# A helical minibinder against a UPF0235 protein

A phenylalanine projects from a helix near the N-terminus of the target, UPF0235 protein ENW23_15990 from Verrucomicrobiota, and a 72-residue minibinder gathers several side chains around its ring. All structures and outcomes here are computed, and none has been measured.

Target sequence: MARVDGRRTFLERSFQTIATMNPAWLNPSSDFVTISIKVQPRAAQNAVRDTGGPELHVRLTAPPVDNEANVELVRFFAKLLDCPRNSIQIRRGHSSRHKVVEIRGLTPDLIVNRLLANKD

Starting binder: SEDEYEDTIRFIERLGKGNEDFVYYLLYKLRKPRIRRYLREEYGDDAEDIIELMREMLRELLRRLRRRRRQQ

Backbone model:
Amino acid sequence: MARVDGRRTFLERSFQTIATMNPAWLNPSSDFVTISIKVQPRAAQNAVRDTGGPELHVRLTAPPVDNEANVELVRFFAKLLDCPRNSIQIRRGHSSRHKVVEIRGLTPDLIVNRLLANKD
Amino acid sequence: SEDEYEDTIRFIERLGKGNEDFVYYLLYKLRKPRIRRYLREEYGDDAEDIIELMREMLRELLRRLRRRRRQQ
């Protein structure tokens, strides 16, 4: 029973709700956005996969040695996001497969669109 | 009505602060199973018609934003 004329508040509420349903792995802040990721090293190719869970899955070709995966991660995200590498920092988990990545200078909408564009 | 259709487009525009990327993001979200499931719970058998209407409104807003950008 969907009508535009008699159901304005329903549609406006629906748009409001879906706009606020950020991926579970994305947390906006006033100055930056953080994303929670799980890294799988030694993959055949770099890739991003959204499982719908609390962490964005990121496959990297780099071996699981400390700095190599981190450098490759920043380079990969900078390429996907079309932004300078210095806009991207690993905030937590430098030595863990579970990382929190900080991104400055991009909106949540743009980040999600660019990270997941190749999925569609 | 046309007034309510127009009011909803203006609401979406305010929600996204006039940003075209916000509109692209909502179009992307309307394809996602989690979002479509939410809309099915809200609208029942009407959900697919509602999704199509929402997409039309988003496309119309996108057209308006592109026109204004070119005129500035």
């Amino acid at each position: 029973m969907a009508r535009v004329d008699g159901r304005r508040t329903f549609l406006e509420r629906s748009f409001q709700t879906i706009a606020t349903m950020n991926p579970a792995w994305l947390n906006p802040s006033s100055d930056f956005v953080t994303i929670s990721i799980k890294v799988q090293p030694r993959a055949a190719q770099n890739a991003v996969r959204d499982t719908g869970g609390p962490e964005l899955h990121v496959r990297l070709t780099a071996p699981p040695v400390d700095n190599e995966a981190n450098v490759e991660l920043v380079r990969f995200f900078a390429k996907l996001l079309d932004c300078p590498r210095n806009s991207i920092q690993i905030r937590r988990g430098h030595s863990s497969r579970h990382k929190v990545v900080e991104i400055r200078g991009l909106t949540p909408d743009l980040i999600v669109n660019r990270l997941l564009a190749n999925k569609d | 009505s046309e007034d309510e259709y127009e009011d909803t487009i203006r609401f979406i525009e305010r929600l996204g602060k006039g940003n075209e990327d916000f509109v692209y993001y909502l179009l992307y979200k309307l394809r996602k199973p989690r979002i479509r499931r939410y809309l099915r719970e809200e609208y029942g058998d009407d959900a697919e018609d509602i999704i199509e209407l929402m997409r039309e409104m988003l496309r119309e807003l996108l057209r308006r934003l592109r026109r204004r950008r070119r005129q500035q």

That ring is the target's Phe15, met by binder Thr8, Ile12, Leu15, Met54 and Leu58. Every swap is in the binder, and each mutant is compared with the parent, the best design so far.

## The target's N-terminal helix and the flank around Val112

With Phe11Trp and Ile12Val, predicted interaction with the target is essentially unaffected. The larger Trp11 keeps the target's Glu12 and also reaches Gln16, while the smaller Val12 still touches Phe15. The parent stays.

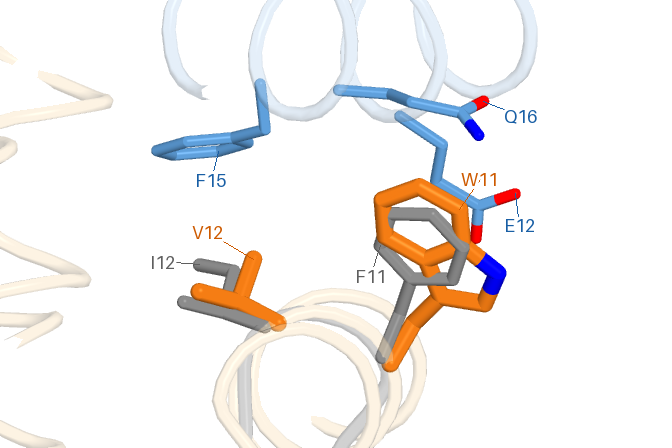
Phe11Trp and Ile12Val near target Glu12, Phe15 and Gln16, with old side chains gray, new ones orange and target residues blue. Throughout, dashed lines are the polar contacts of just the one model drawn; the discussion ignores those that don't recur across predictions.

The Ser1Gln and Tyr28Phe pair is neutral for modelled binding. Position 1 has no lasting contact either way. Without its hydroxyl, ring 28 keeps the target's Leu116 and trades Val112 for Asp50.

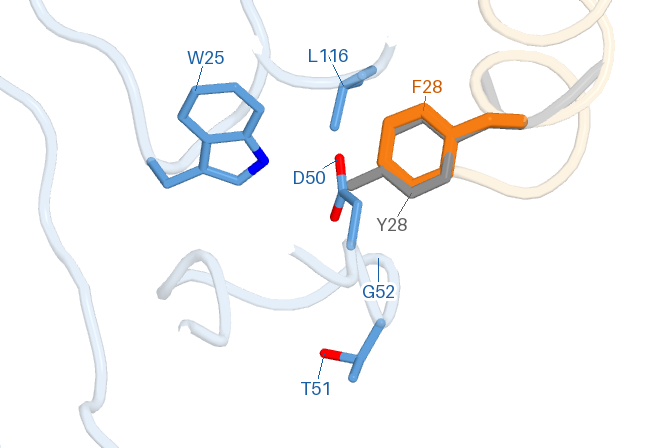
Tyr28Phe beside target Trp25, Asp50 and Leu116.

Once Glu4Lys and Ile50Val are introduced, the binder is expected to be neither tighter nor weaker. Old and new side chains only graze the target, near Arg8 and Leu11 respectively, which may be why even a charge reversal matters little.

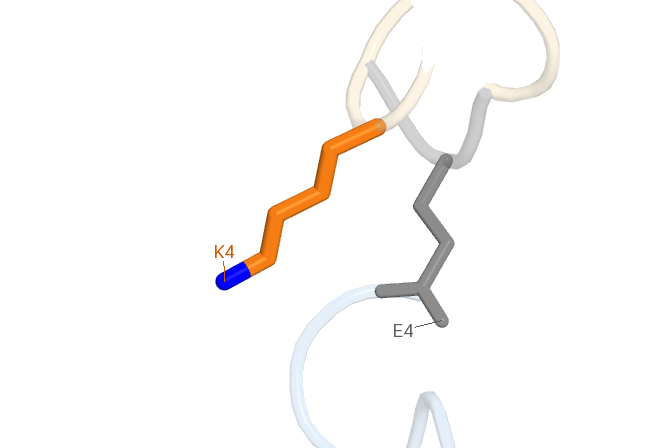
Glu4Lys, with no target residue close enough to be drawn.

For Glu4Thr with Tyr25Lys, predicted binding is flat. Thr4 hydrogen-bonds to the target's Asp5 and rests against Arg8. Lys25 replaces ring packing on the target's Asp109 and Val112 with a salt bridge to Asp109, perhaps an even trade.

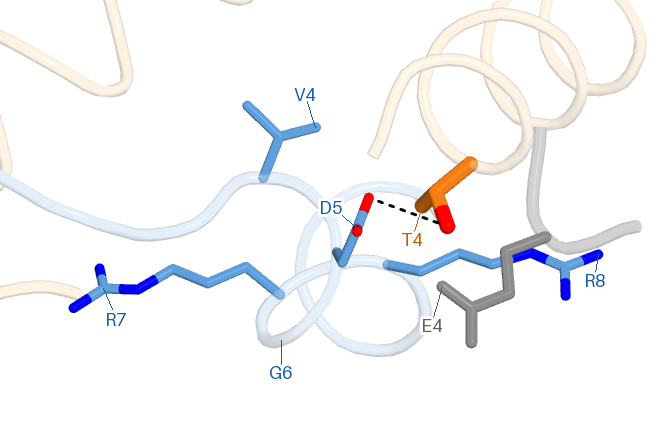
Glu4Thr among target Val4, Asp5, Arg7 and Arg8.

Glu4Lys with Tyr25Trp brings no real computed change from the parent. Lys4 now touches the target's Val4, and Trp25 keeps Val112 but leaves Asp109. Elsewhere, binder Leu26 and Leu30 lose the target's Ile18 while Leu39 gains it.

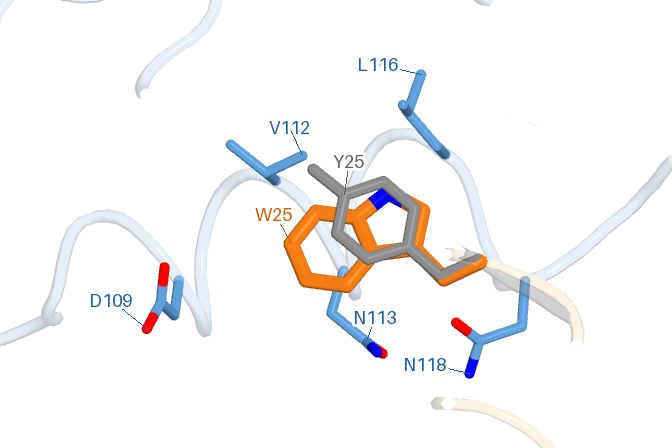
Tyr25Trp near target Asp109, Val112 and Leu116.

Under Ser1Asn and Leu15Met, the modelled interaction is much the same. Asn1 finds no steady partner, and methionine, another flexible nonpolar side chain, covers the target's Phe15 and Gln16 as leucine does. The starting design is still the parent.

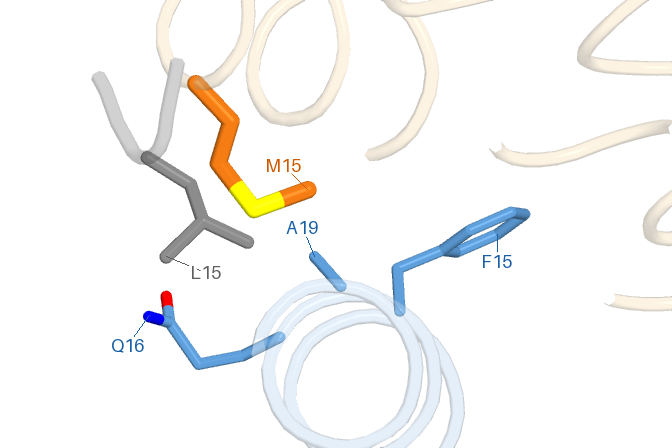
Leu15Met against target Phe15, Gln16 and Ala19.

## The Met21 loop and the charged edges

Together, Tyr24Arg and Lys29Met help predicted binding. Lys29 donates hydrogen bonds to the backbone of the target's Ile18 and Met21, whereas Met29 lies against Ile18, Met21, Asn22 and Pro23. A nonpolar chain plausibly suits this stretch because it can be covered without the cost of stripping water from a charge. Arg24 brushes the target's Asn113 and Asn118, where tyrosine had no steady contact, so it may contribute too. Both swaps carry forward.

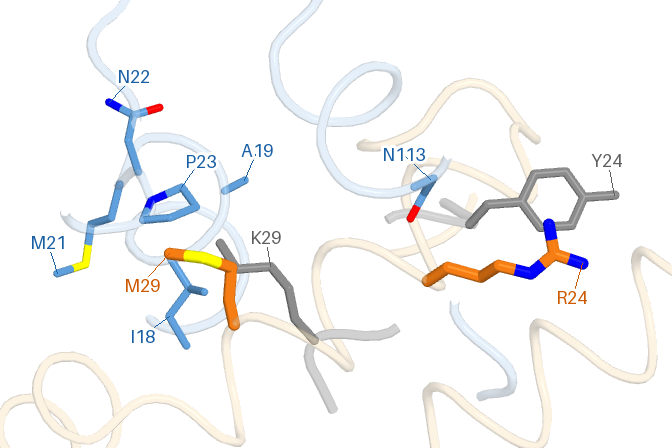
Lys29Met and Tyr24Arg with target Ile18, Met21, Asn22, Pro23 and Asn113.

Once Asp7Arg and Lys32Gln are added, the model predicts a tighter binder. Salt bridges to the target's Arg8 and Asp50 both disappear: Arg7 lies against the like-charged Arg8, and Gln32 hardly reaches Asp50 or Gly52. Binder Glu4 gains packing on Arg8 and Met57 on Leu11, but the contacts do not clearly explain the gain. This mutant becomes the parent.

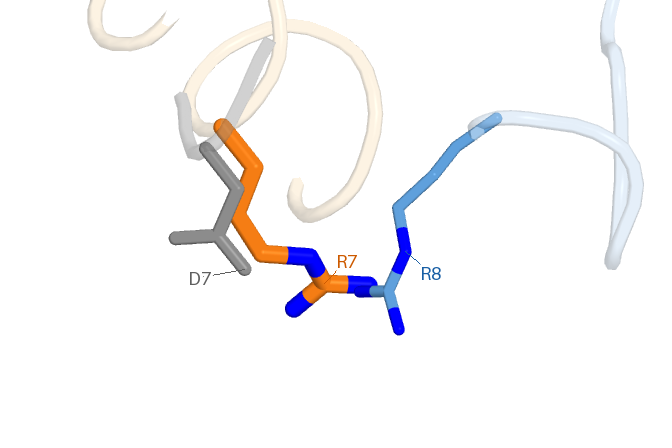
Asp7Arg next to target Arg8.

## Along the helix from Phe10 to Met21

For Phe11His with Ile12Trp, computed binding is down. His11 loses the packing on the target's Glu12 and only skims Gln16. Trp12 touches Phe15, but binder Thr8 and Leu15 lose that ring. The bulky indole may push its neighbours away, or the smaller, more polar histidine may be responsible. Neither swap is kept.

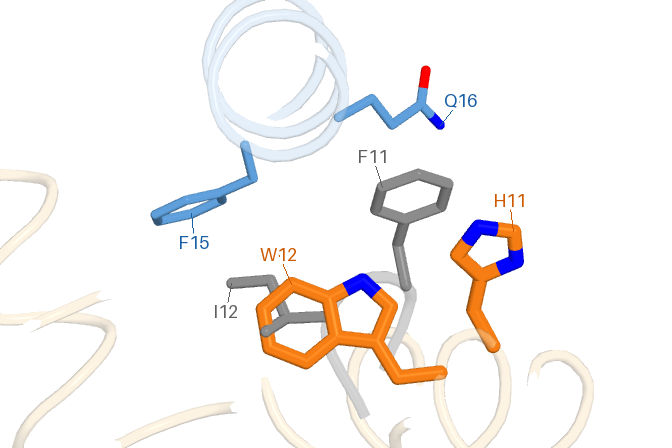
Ile12Trp and Phe11His near target Phe15 and Gln16.

Arg34Asn with Ile35Val is a predicted improvement on the parent. Asn34 keeps arginine's hydrogen bond to the backbone of the target's Asn22 and adds packing on Met21. Val35 touches Ile18 and Met21, as isoleucine does. Shorter side chains may let the binder's third helix settle more comfortably, though neither swap is tested alone. Both pass into the parent.

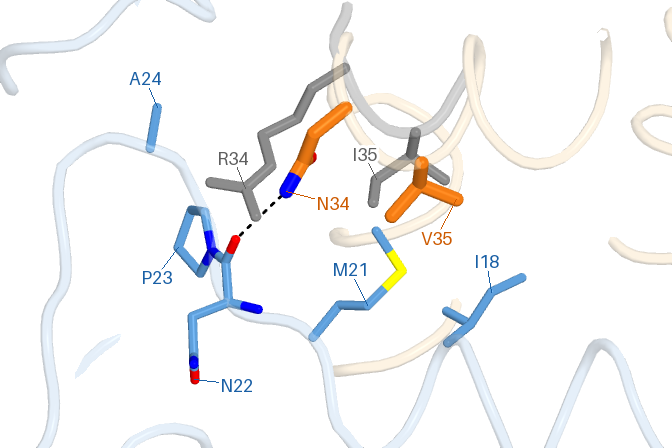
Arg34Asn and Ile35Val beside target Ile18, Met21 and Asn22.

Under Tyr38Trp and Tyr43Arg, the expected interaction hardly shifts. Trp38 covers the same target residues, Ser14, Thr17 and Ile18. Arg43 stays on the target's Phe10 but loses tyrosine's hydrogen bonds to Ser14 and the nearby backbone. A new salt bridge from binder Arg7 to target Glu12 may compensate. The parent stands.

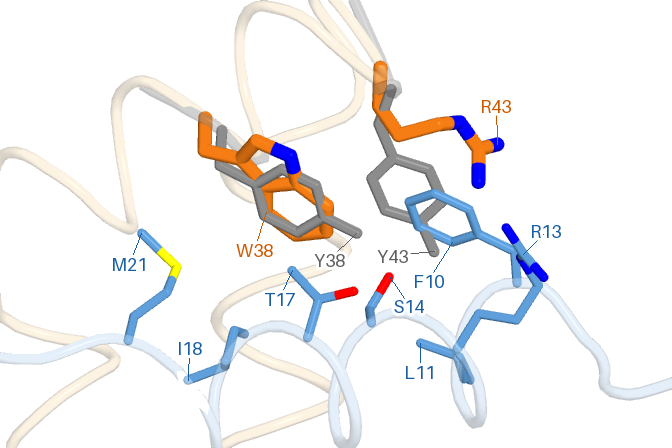
Tyr38Trp and Tyr43Arg along target Phe10, Ser14, Thr17 and Ile18.

## The flank toward Asp120

Glu56Asp with Arg66Lys is neutral for predicted binding. Both preserve charge: position 56 stays clear of the target, and Lys66 inherits the salt bridge to the target's Asp120.

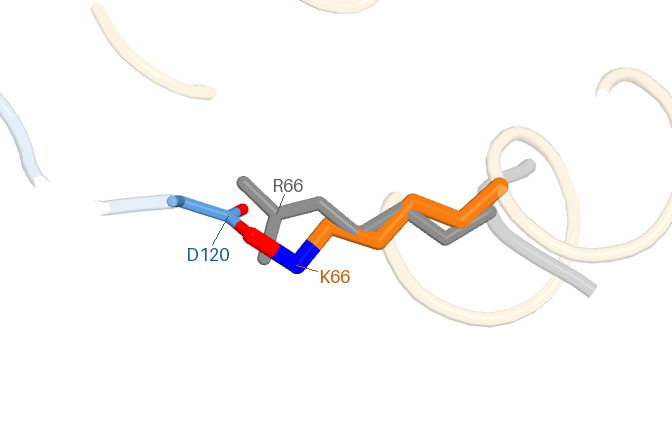
Arg66Lys facing target Asp120.

With Tyr28Phe and Asp46Tyr, the modelled binder is neither stronger nor weaker. Phe28 gives up hydrogen bonds to the target's Trp25 and Asp50, yet packs against both, along with Pro23, Val112 and Leu116. Position 46 makes no steady contact. As in the earlier Tyr28Phe mutant, the hydroxyl looks dispensable.

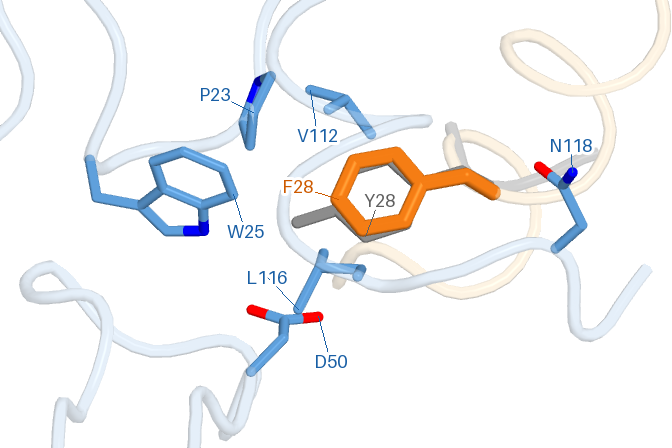
Tyr28Phe among target Pro23, Trp25, Asp50, Val112 and Leu116.

## The Met21 loop and the Leu11 patch

For Ser1Asp with Met29Lys, predicted binding is sharply down. Asp1, like serine, has no steady contact. Lys29 exchanges packing on the target's Met21, Asn22 and Pro23 for contact with Ala19 and hydrogen bonds to the backbone of Ile18, Ala19 and Met21. Binder Tyr25 and Asp21 also lose hydrogen bonds, to the target's Met21 and Asn113 respectively. Alongside the earlier Lys29Met mutant, this points to position 29, although both comparisons include a second swap. The parent keeps its methionine.

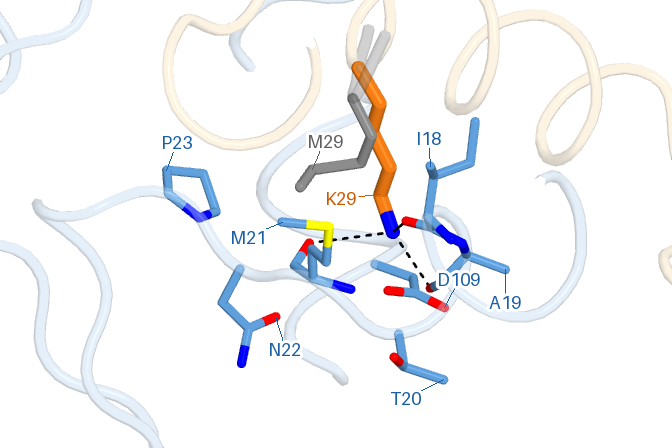
Met29Lys by target Ile18, Ala19, Met21, Asn22 and Pro23.

Ile50Thr with Arg66Lys shows no appreciable computed change from the parent. The smaller, polar Thr50 nearly loses the target's Leu11, suggesting that this contact is minor, and Lys66 again pairs with Asp120.

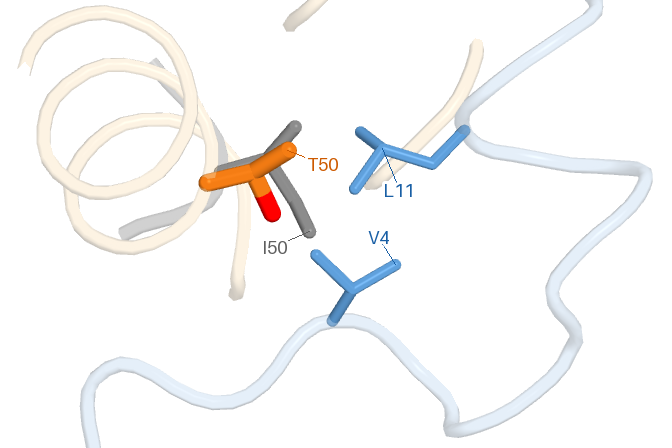
Ile50Thr near target Val4 and Leu11.

Under Tyr25His and Glu42Asn, interaction is predicted to be disfavoured. His25 still meets the target's Asp109 and Val112 but lacks tyrosine's hydrogen bond to the Met21 backbone. Asn42 loses a faint touch on the target's Phe10 and Ser14. The missing bond is a plausible cause, and would fit the tolerance of lysine and tryptophan in the starting design, where Tyr25 does not make it. The parent is retained.

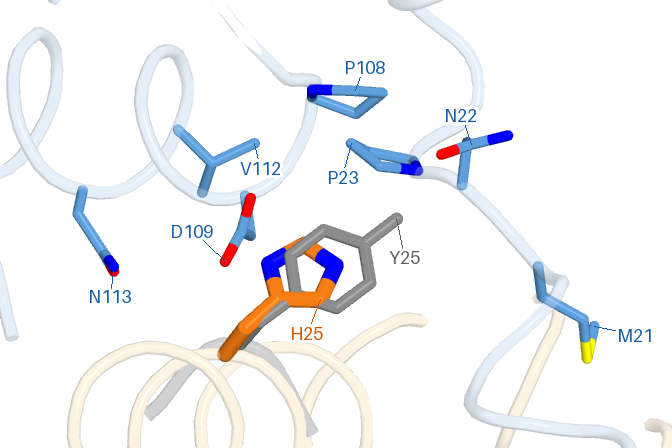
Tyr25His with target Met21, Asp109 and Val112.

## Beside Arg8 and Glu12

Glu4Asp with Phe11Tyr is neutral for expected binding. Asp4 preserves the salt bridge to the target's Arg8, and Tyr11 keeps Glu12 while letting go of Gln16. Neither is adopted.

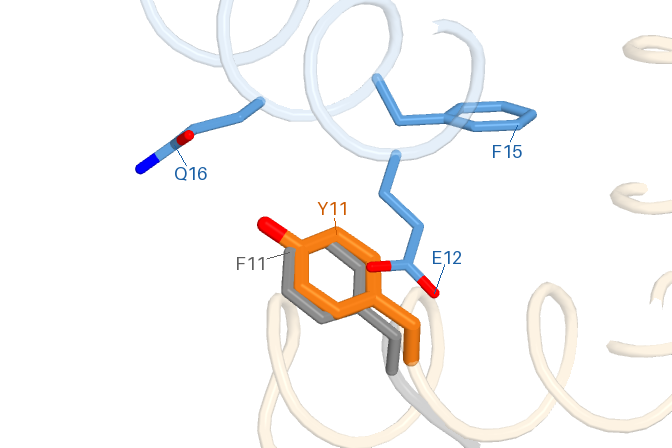
Phe11Tyr near target Glu12, Phe15 and Gln16.

## The whole interface

The best design carries Asp7Arg, Tyr24Arg, Lys29Met, Lys32Gln, Arg34Asn and Ile35Val. It is predicted to bind far better than the start, with a confidently modelled interface.

Final binder: SEDEYERTIRFIERLGKGNEDFVRYLLYMLRQPNVRRYLREEYGDDAEDIIELMREMLRELLRRLRRRRRQQ

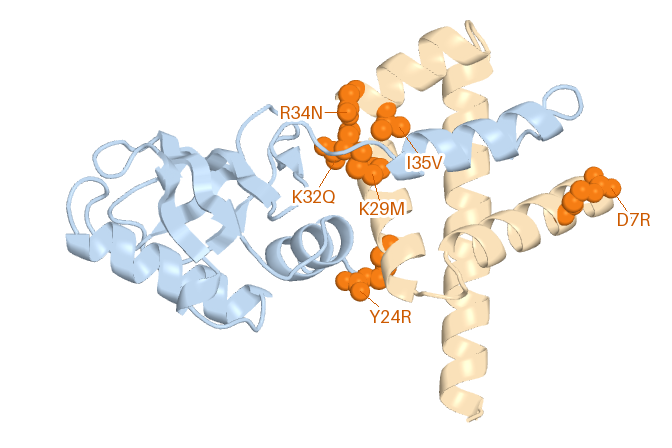
The final complex, with the target pale blue, the binder pale orange and side chains that differ from the start as orange spheres.

The predictions favor a binder that covers the target's Leu11, Phe15 and Ile18 with mostly nonpolar side chains and extends that cover onto Met21 through Pro23. On the binder, that means medium-sized nonpolar residues at 12 and 15, a phenylalanine, tyrosine or tryptophan at 11, methionine at 29, and compact asparagine and valine at 34 and 35. Toward the target's Val112 and Leu116, they support Tyr25, with its reach to the Met21 backbone, and an aromatic ring at 28. Arg7, Arg24 and Gln32 belong to favoured pairs, though their separate roles are unclear.

Salt bridges at the edges are a poor guide to predicted binding, and binder positions 4, 50 and 66 accept the alternatives tried. The predictions argue most strongly against a return to lysine at 29, seen together with Asp1, and also against His11 with Trp12 and His25 with Asn42.